Biochemist: The target is a Tll0287-like domain-containing protein from Thermosynechococcus: MVRIFLMALLMASLWIQASPPTLASVNPDELGKVVTAIEQLDQMRIGLASTLEGGTGEPTLDTFKAVCAPVGKQAKEIAAANGWQVRQVALKYRNPNHAPRTALEVQAFNQFDNNRQLQAFWQTDNEGVHYFRRIDVQASCLACHGAKNRRPAFIQEKYPSDRAYGFRVGDLRGIYAVTIPQIQQALQTSP

Our starting nanobody, numbered sequentially rather than by an antibody scheme, is: EVKLVESGGGLVQPGGSLRLSCAASGRTSDIDLIGWYRQTPGKQRDLVAGIDSDGSTIYGDSVKGRFTISRDNTKNTVYLQMNSLKPEDTAVYYCAALVEGDNGFSVRAYWGQGTQVTVSS

The predicted pose of the binder on its target:
Amino acid sequence: MVRIFLMALLMASLWIQASPPTLASVNPDELGKVVTAIEQLDQMRIGLASTLEGGTGEPTLDTFKAVCAPVGKQAKEIAAANGWQVRQVALKYRNPNHAPRTALEVQAFNQFDNNRQLQAFWQTDNEGVHYFRRIDVQASCLACHGAKNRRPAFIQEKYPSDRAYGFRVGDLRGIYAVTIPQIQQALQTSP
Amino acid sequence: EVKLVESGGGLVQPGGSLRLSCAASGRTSDIDLIGWYRQTPGKQRDLVAGIDSDGSTIYGDSVKGRFTISRDNTKNTVYLQMNSLKPEDTAVYYCAALVEGDNGFSVRAYWGQGTQVTVSS
């Protein structure tokens, strides 16, 4: 609803006649920083992955350290620098720590599945502001995420529980999930 | 469709143990991840433990080492053994099954009705 901008008009206290104030507020400037940071992170992911195109050899552990691992490291740095929680979440995970950890993360997947044009959205609750952005498979991703039997050997060795294969271009790979843990005064109807 | 029925919740003293069961029925062969989430008032349902179709397990940080998830495929049942229970483990525990949707990687979630676990002296 929101960003897409027309945005969140509900947050703007439009309920004067109704008294509503059970709505948590959103800091537009901080949400804008989240959007910018996550788009930059995704551009980094895409740019690093594109270096695999045209390669003639099987990706190696050094390829992984140069192409795949920096995205996770950058996500941690973004989280620490801003006081956010930043996660990459997938049902078909390579690292089990990326499995969905909250019902909101599961619900976000459902929303992206139900609307393939949806790229990102946000919502609030008493824990803060939650921002979700889809991660789609691109052709360069198939070097490590394509057919199960064509995965690089080091992937099979280092990730024996790997589920991150069988993707096609355009598939929903996962989501970025960001939590801004803000102090918010939720106006509650009593009780 | 997948249906989930939890059992085994209750009241237990700190340091005690409890075992939750989740019986799954319906199209259970499609389940990618099954396990428990828990919810305290005012918070999201957070993952406690999960087991995927390959048998790999995942635990929340606060329960690692104290809780053990296991599966009996012949009964389509998943168990959560909870040891060394603490008051902060008090919550409603929901069984959840996450299933791959039509587009390969989208998620459909099926939830049980929840079972209360209360840890207090």

Structural biologist: Every structure and effect here comes from computational prediction, not measurement.

Biochemist: In the first round, does the binder mutation N103D raise, lower or preserve binding?

Structural biologist: It lowers predicted binding. Asn103 in CDR3 only grazes the target's Asp113 and Arg116, and the variant has no reliable pose. A negative charge beside Asp113 may be repelled.

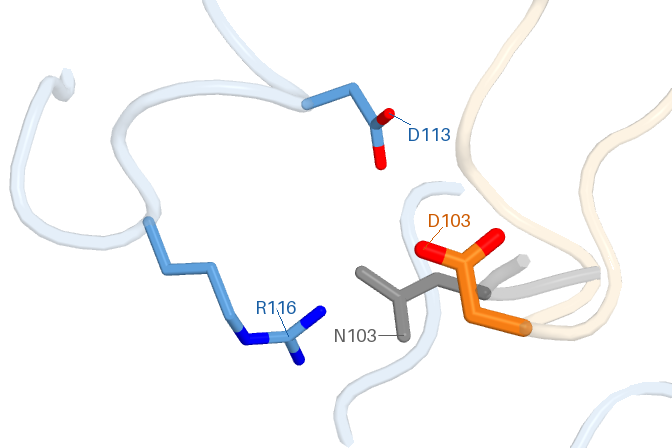
N103D is overlaid on the earlier pose, with the old side chain gray, the new one orange and target Asp113 and Arg116 blue. The close-ups each come from a single predicted structure, whose polar contacts are dashed; the text counts only contacts that most of the models share.

Biochemist: Does I58R/S106N damage binding?

Structural biologist: It does; predicted binding suffers. Ile58 in CDR2 rests against target Tyr93 and Pro96, while Ser106 in CDR3 hydrogen-bonds to target Asp113. The variant can't be placed confidently, and either mutation could be responsible.

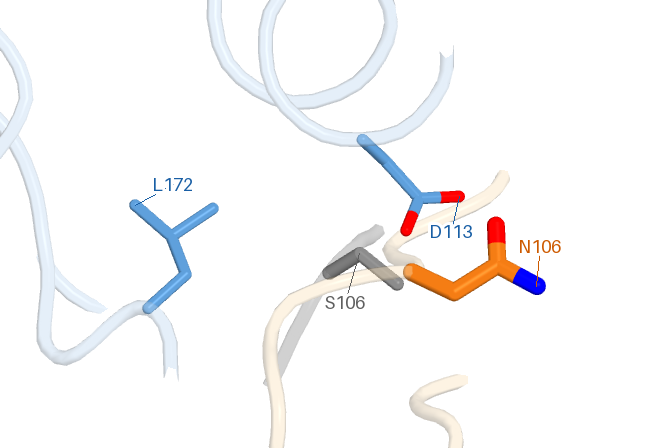
S106N is overlaid on the earlier pose near target Asp113 and Leu172.

Biochemist: Is D52E worth making?

Structural biologist: Probably not; binding is predicted to fall. Asp52 in CDR2 hydrogen-bonds to target Tyr93. Glutamate keeps the charge but may be too long, though its pose is uncertain.

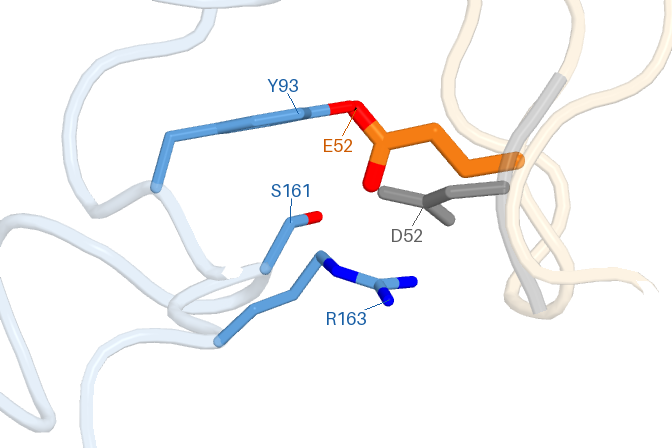
D52E is shown with target Tyr93, Ser161 and Arg163.

Biochemist: What does D102P do to binding?

Structural biologist: It raises predicted binding and becomes the baseline, the design we build on. Neither residue at this CDR3 position touches the target steadily, so contacts don't explain the gain. Proline might stiffen the loop.

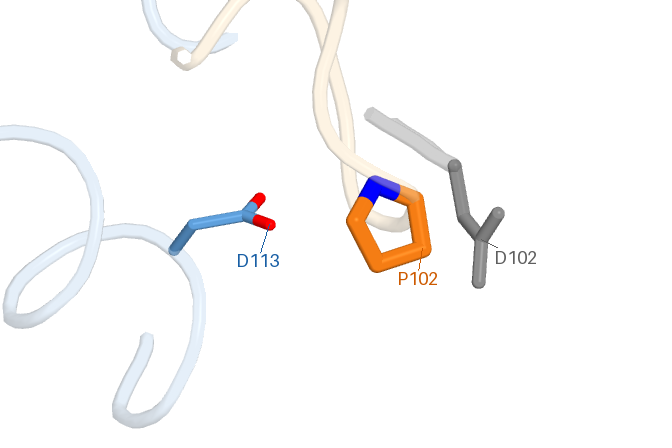
D102P is shown with target Asp113.

Biochemist: Does S106Y hurt binding?

Structural biologist: Yes, predicted binding suffers badly. The binder's small Ser106 sits against target Asp113 and hydrogen-bonds to it. A tyrosine ring may not fit there, but there is no dependable pose to check.

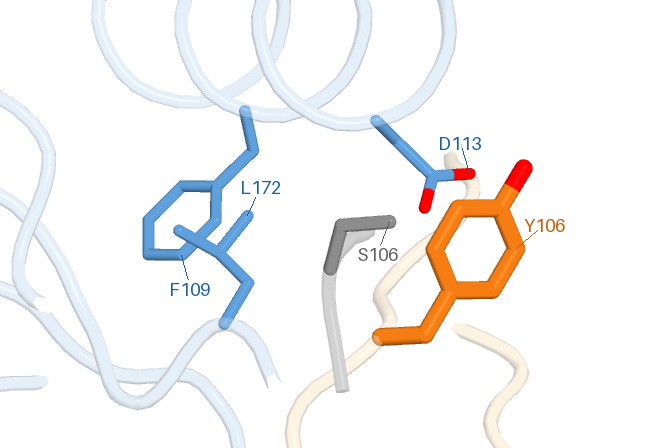
S106Y is overlaid on the earlier pose near target Phe109, Asp113 and Leu172.

Biochemist: Would D52L pay off?

Structural biologist: Probably not; a steep fall is predicted. The binder's Asp52 both touches and hydrogen-bonds to target Tyr93. Leucine's placement is unresolved, but its side chain cannot make that bond, which may explain the loss.

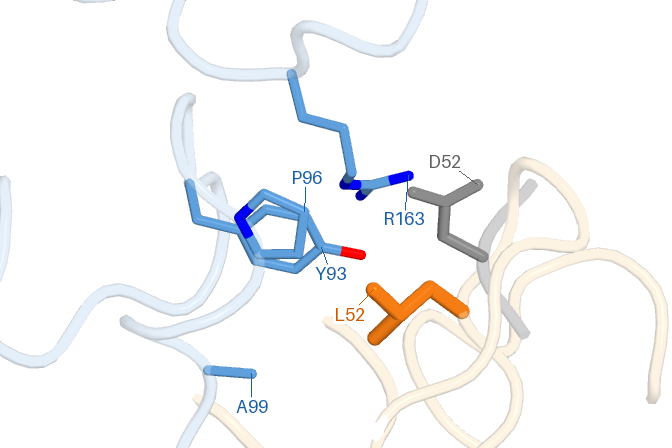
D52L is shown with target Tyr93, Pro96, Ala99 and Arg163.

Biochemist: Which way does N103H move binding?

Structural biologist: Up, in the prediction, so it joins the baseline. Where asparagine only brushes target Asp113, histidine lies against it and forms a hydrogen bond, plausibly anchoring CDR3. The binder's Ser106 also gains a bond to the backbone of target Phe109.

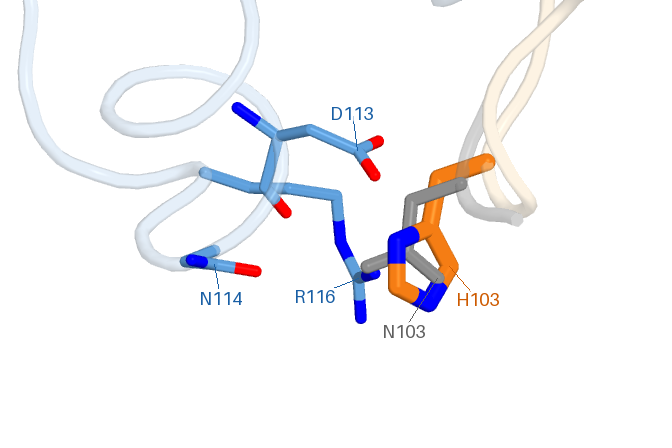
N103H is shown with target Asp113, Asn114 and Arg116.

Biochemist: Does V107A damage binding?

Structural biologist: It does; modelled binding weakens. Val107 in CDR3 meets target Leu91, Val106 and Phe109, whereas alanine reaches only Leu91, probably leaving this hydrophobic patch underfilled. The binder's Ser106 also trades its Phe109 bond for one to Asp113.

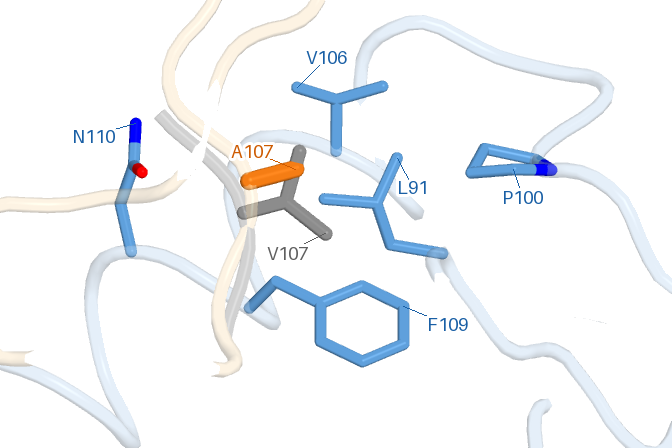
V107A is shown with target Leu91, Val106 and Phe109.

Biochemist: Is L98V worthwhile?

Structural biologist: Probably not; binding is predicted to drop sharply. Leu98 in CDR3 nestles against target Leu91, Pro100 and Val106. No trustworthy pose emerges for valine, which is hydrophobic too but may be too short to span them.

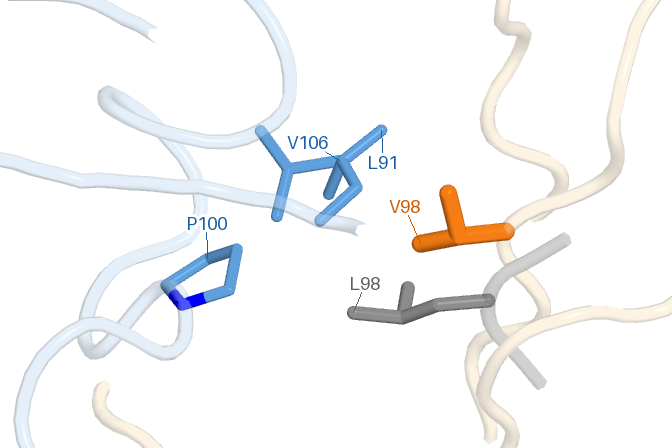
L98V is shown with target Leu91, Pro100 and Val106.

Biochemist: Does S56Q/H103Y raise, lower or preserve binding?

Structural biologist: It raises predicted binding, and both mutations carry forward. In CDR2, Ser56 hydrogen-bonds to target Ser161; the longer glutamine lies against that residue and bonds to its backbone. The binder's Tyr103 gives up histidine's bond to target Asp113 but contacts both Asp113 and Arg116. This round can't separate their contributions.

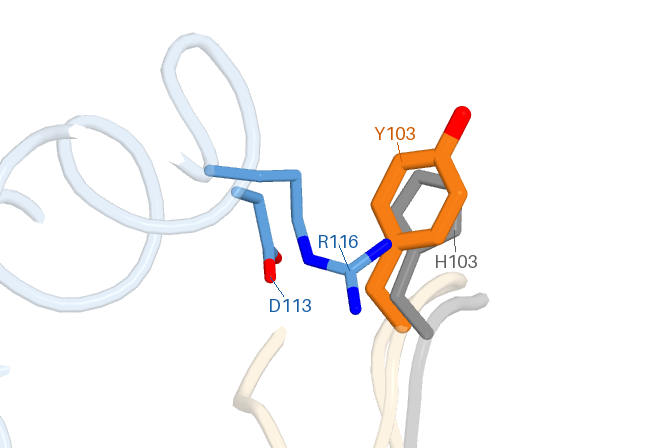
H103Y is shown with target Asp113 and Arg116.

Biochemist: Does F105G harm binding?

Structural biologist: It doesn't; predicted binding improves, giving a new baseline. Phe105 in CDR3 presses against target Lys92, Gly166, Phe167 and Asp171, while glycine makes only glancing contacts. However, the binder's Gly104 backbone now hydrogen-bonds to target Asp171 and the Leu172 backbone, and its Tyr103 bonds to the backbone of target Phe112. Removing the ring may let the loop settle closer, outweighing a salt bridge and a hydrogen bond lost elsewhere.

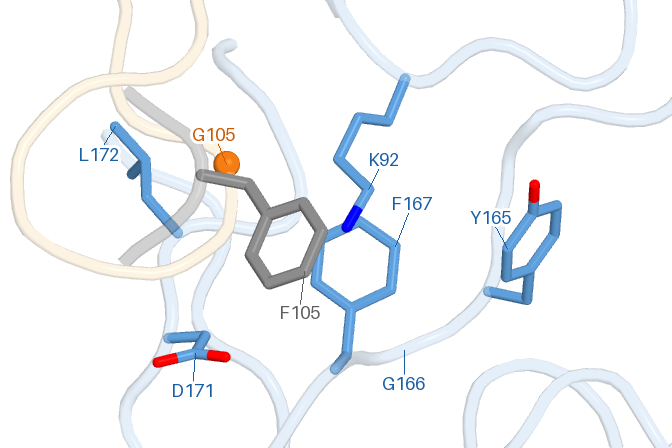
F105G is shown with target Lys92, Gly166, Phe167, Asp171 and Leu172.

Biochemist: Is D52E worth it on this baseline?

Structural biologist: Probably not; weaker binding is expected. Glutamate keeps aspartate's contacts with target Tyr93 and Arg163, but Arg163 loses its salt bridge to the binder's Asp54 and its bond to the binder's Asp32 backbone. The extra length seems to disturb that network.

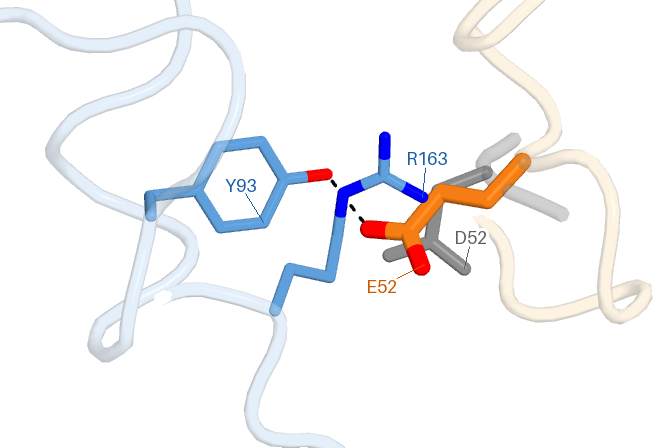
D52E is shown with target Tyr93 and Arg163.

Biochemist: How does R108K affect binding?

Structural biologist: It roughly preserves predicted binding, and the baseline stays. Neither positively charged side chain makes lasting contact with the target from this CDR3 position.

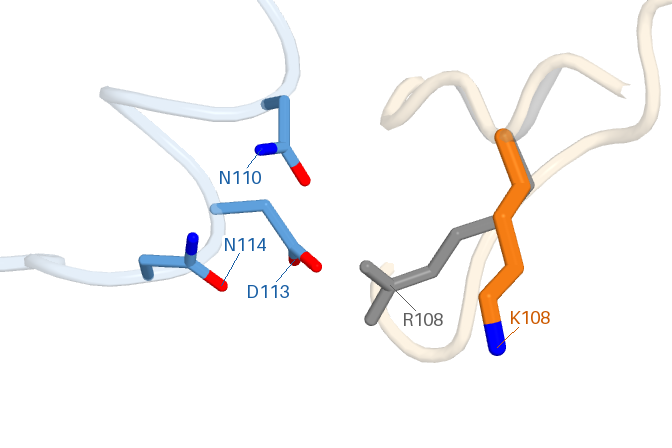
R108K is shown with target Asn110, Asp113 and Asn114.

Biochemist: Does D52E/R108L damage binding?

Structural biologist: It does; computed binding suffers. Binder position 108 still has no steady contact, and Glu52 keeps aspartate's partners. The same two links to target Arg163 disappear, along with the binder's Gln56 bond to the target's Ser161 backbone. The resemblance to D52E alone suggests glutamate is the cause.

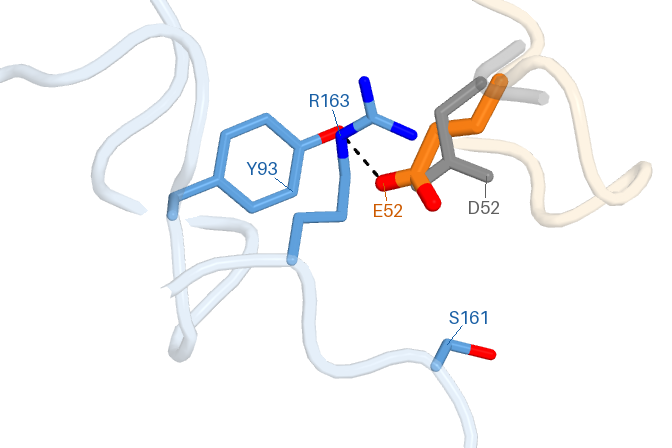
D52E is shown with target Tyr93, Ser161 and Arg163.

Biochemist: Would D32Q/E100I be worth making?

Structural biologist: Probably not; a large loss is predicted. Asp32 in CDR1 forms a salt bridge with target Arg163, as Glu100 in CDR3 does with target Lys92. Glutamine still hydrogen-bonds to Arg163, and isoleucine touches target Leu91 and Lys92, but both charge pairs vanish. That likely matters, though I can't apportion the loss.

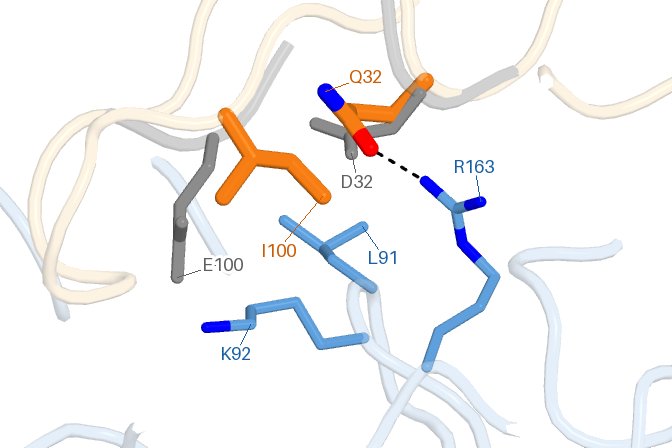
D32Q/E100I is shown with target Leu91, Lys92 and Arg163.

Biochemist: Does Y103S raise, lower or preserve binding?

Structural biologist: Predicted binding is about the same, so the baseline keeps Tyr103. Tyrosine contacts target Asp113, Arg116 and Leu172 and bonds to the Phe112 backbone. Serine instead hydrogen-bonds to Asp113, which may compensate for losing the ring.

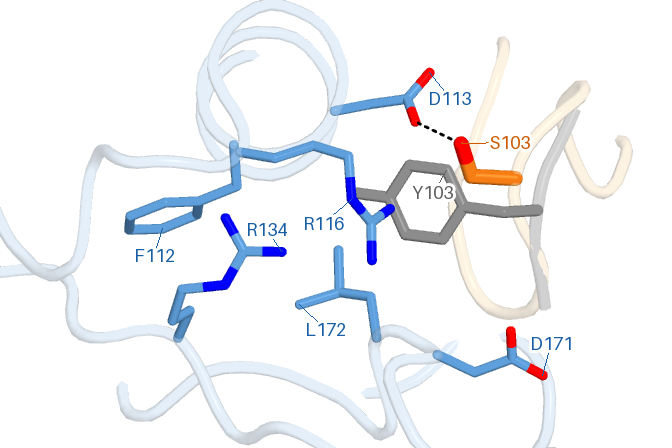
Y103S is shown with target Phe112, Asp113, Arg116 and Leu172.

Biochemist: Does D52Y hurt binding?

Structural biologist: It does; predicted binding declines. Tyrosine swaps aspartate's hydrogen bond with target Tyr93 for one to the target's Leu91 backbone and adds packing there. Meanwhile, the binder's Asp32 loses both its salt bridge and its backbone bond to target Arg163, so the bulk may disrupt neighbouring contacts.

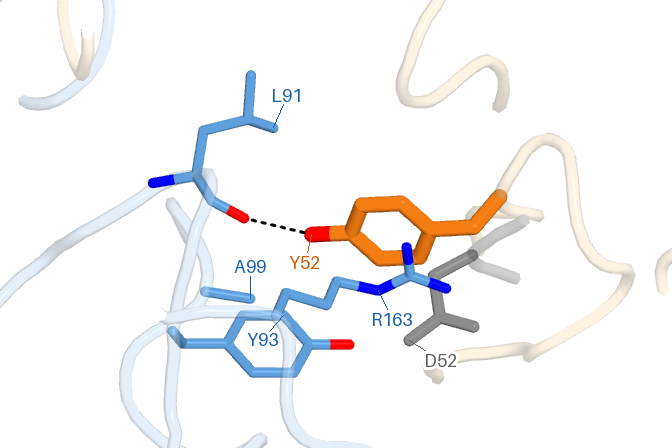
D52Y is shown with target Leu91, Tyr93, Ala99 and Arg163.

Biochemist: Which design ranks highest overall?

Structural biologist: The one carrying S56Q/D102P/N103Y/F105G. It has a confidently modelled interface and is predicted to bind far better than the start: EVKLVESGGGLVQPGGSLRLSCAASGRTSDIDLIGWYRQTPGKQRDLVAGIDSDGQTIYGDSVKGRFTISRDNTKNTVYLQMNSLKPEDTAVYYCAALVEGPYGGSVRAYWGQGTQVTVSS

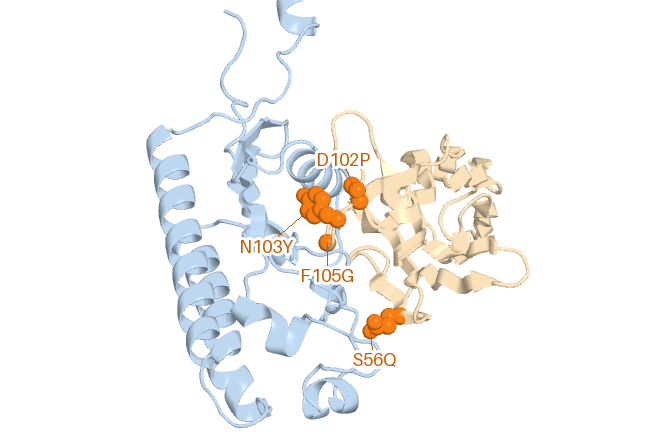
The final complex shows the target in pale blue and the binder in pale orange, with side chains that differ from the start as orange spheres.

Biochemist: So what does this target want from a binder?

Structural biologist: The predictions favor acidic binder residues facing its positive charges: Asp32 and Asp54 at target Arg163, and Glu100 at target Lys92. Binder position 52 does best as aspartate, ahead of glutamate, leucine and tyrosine. The hydrophobic patch around target Leu91 prefers the binder's Leu98 and Val107 to smaller replacements. Binder Gln56 and Ile58 add CDR2 contacts, and framework residues including Tyr37, Gln44, Arg45 and Leu47 hold the target's Pro100 to Leu104 stretch, although no round tests the framework.

In CDR3, the predictions favor proline at 102, an uncharged hydrogen-bonding residue such as tyrosine or serine at 103, glycine at 105 and a small serine at 106. They argue against negative charge or a ring crowding target Asp113, from binder positions 103 and 106 respectively, and against extra packing that costs the salt bridges to target Arg163.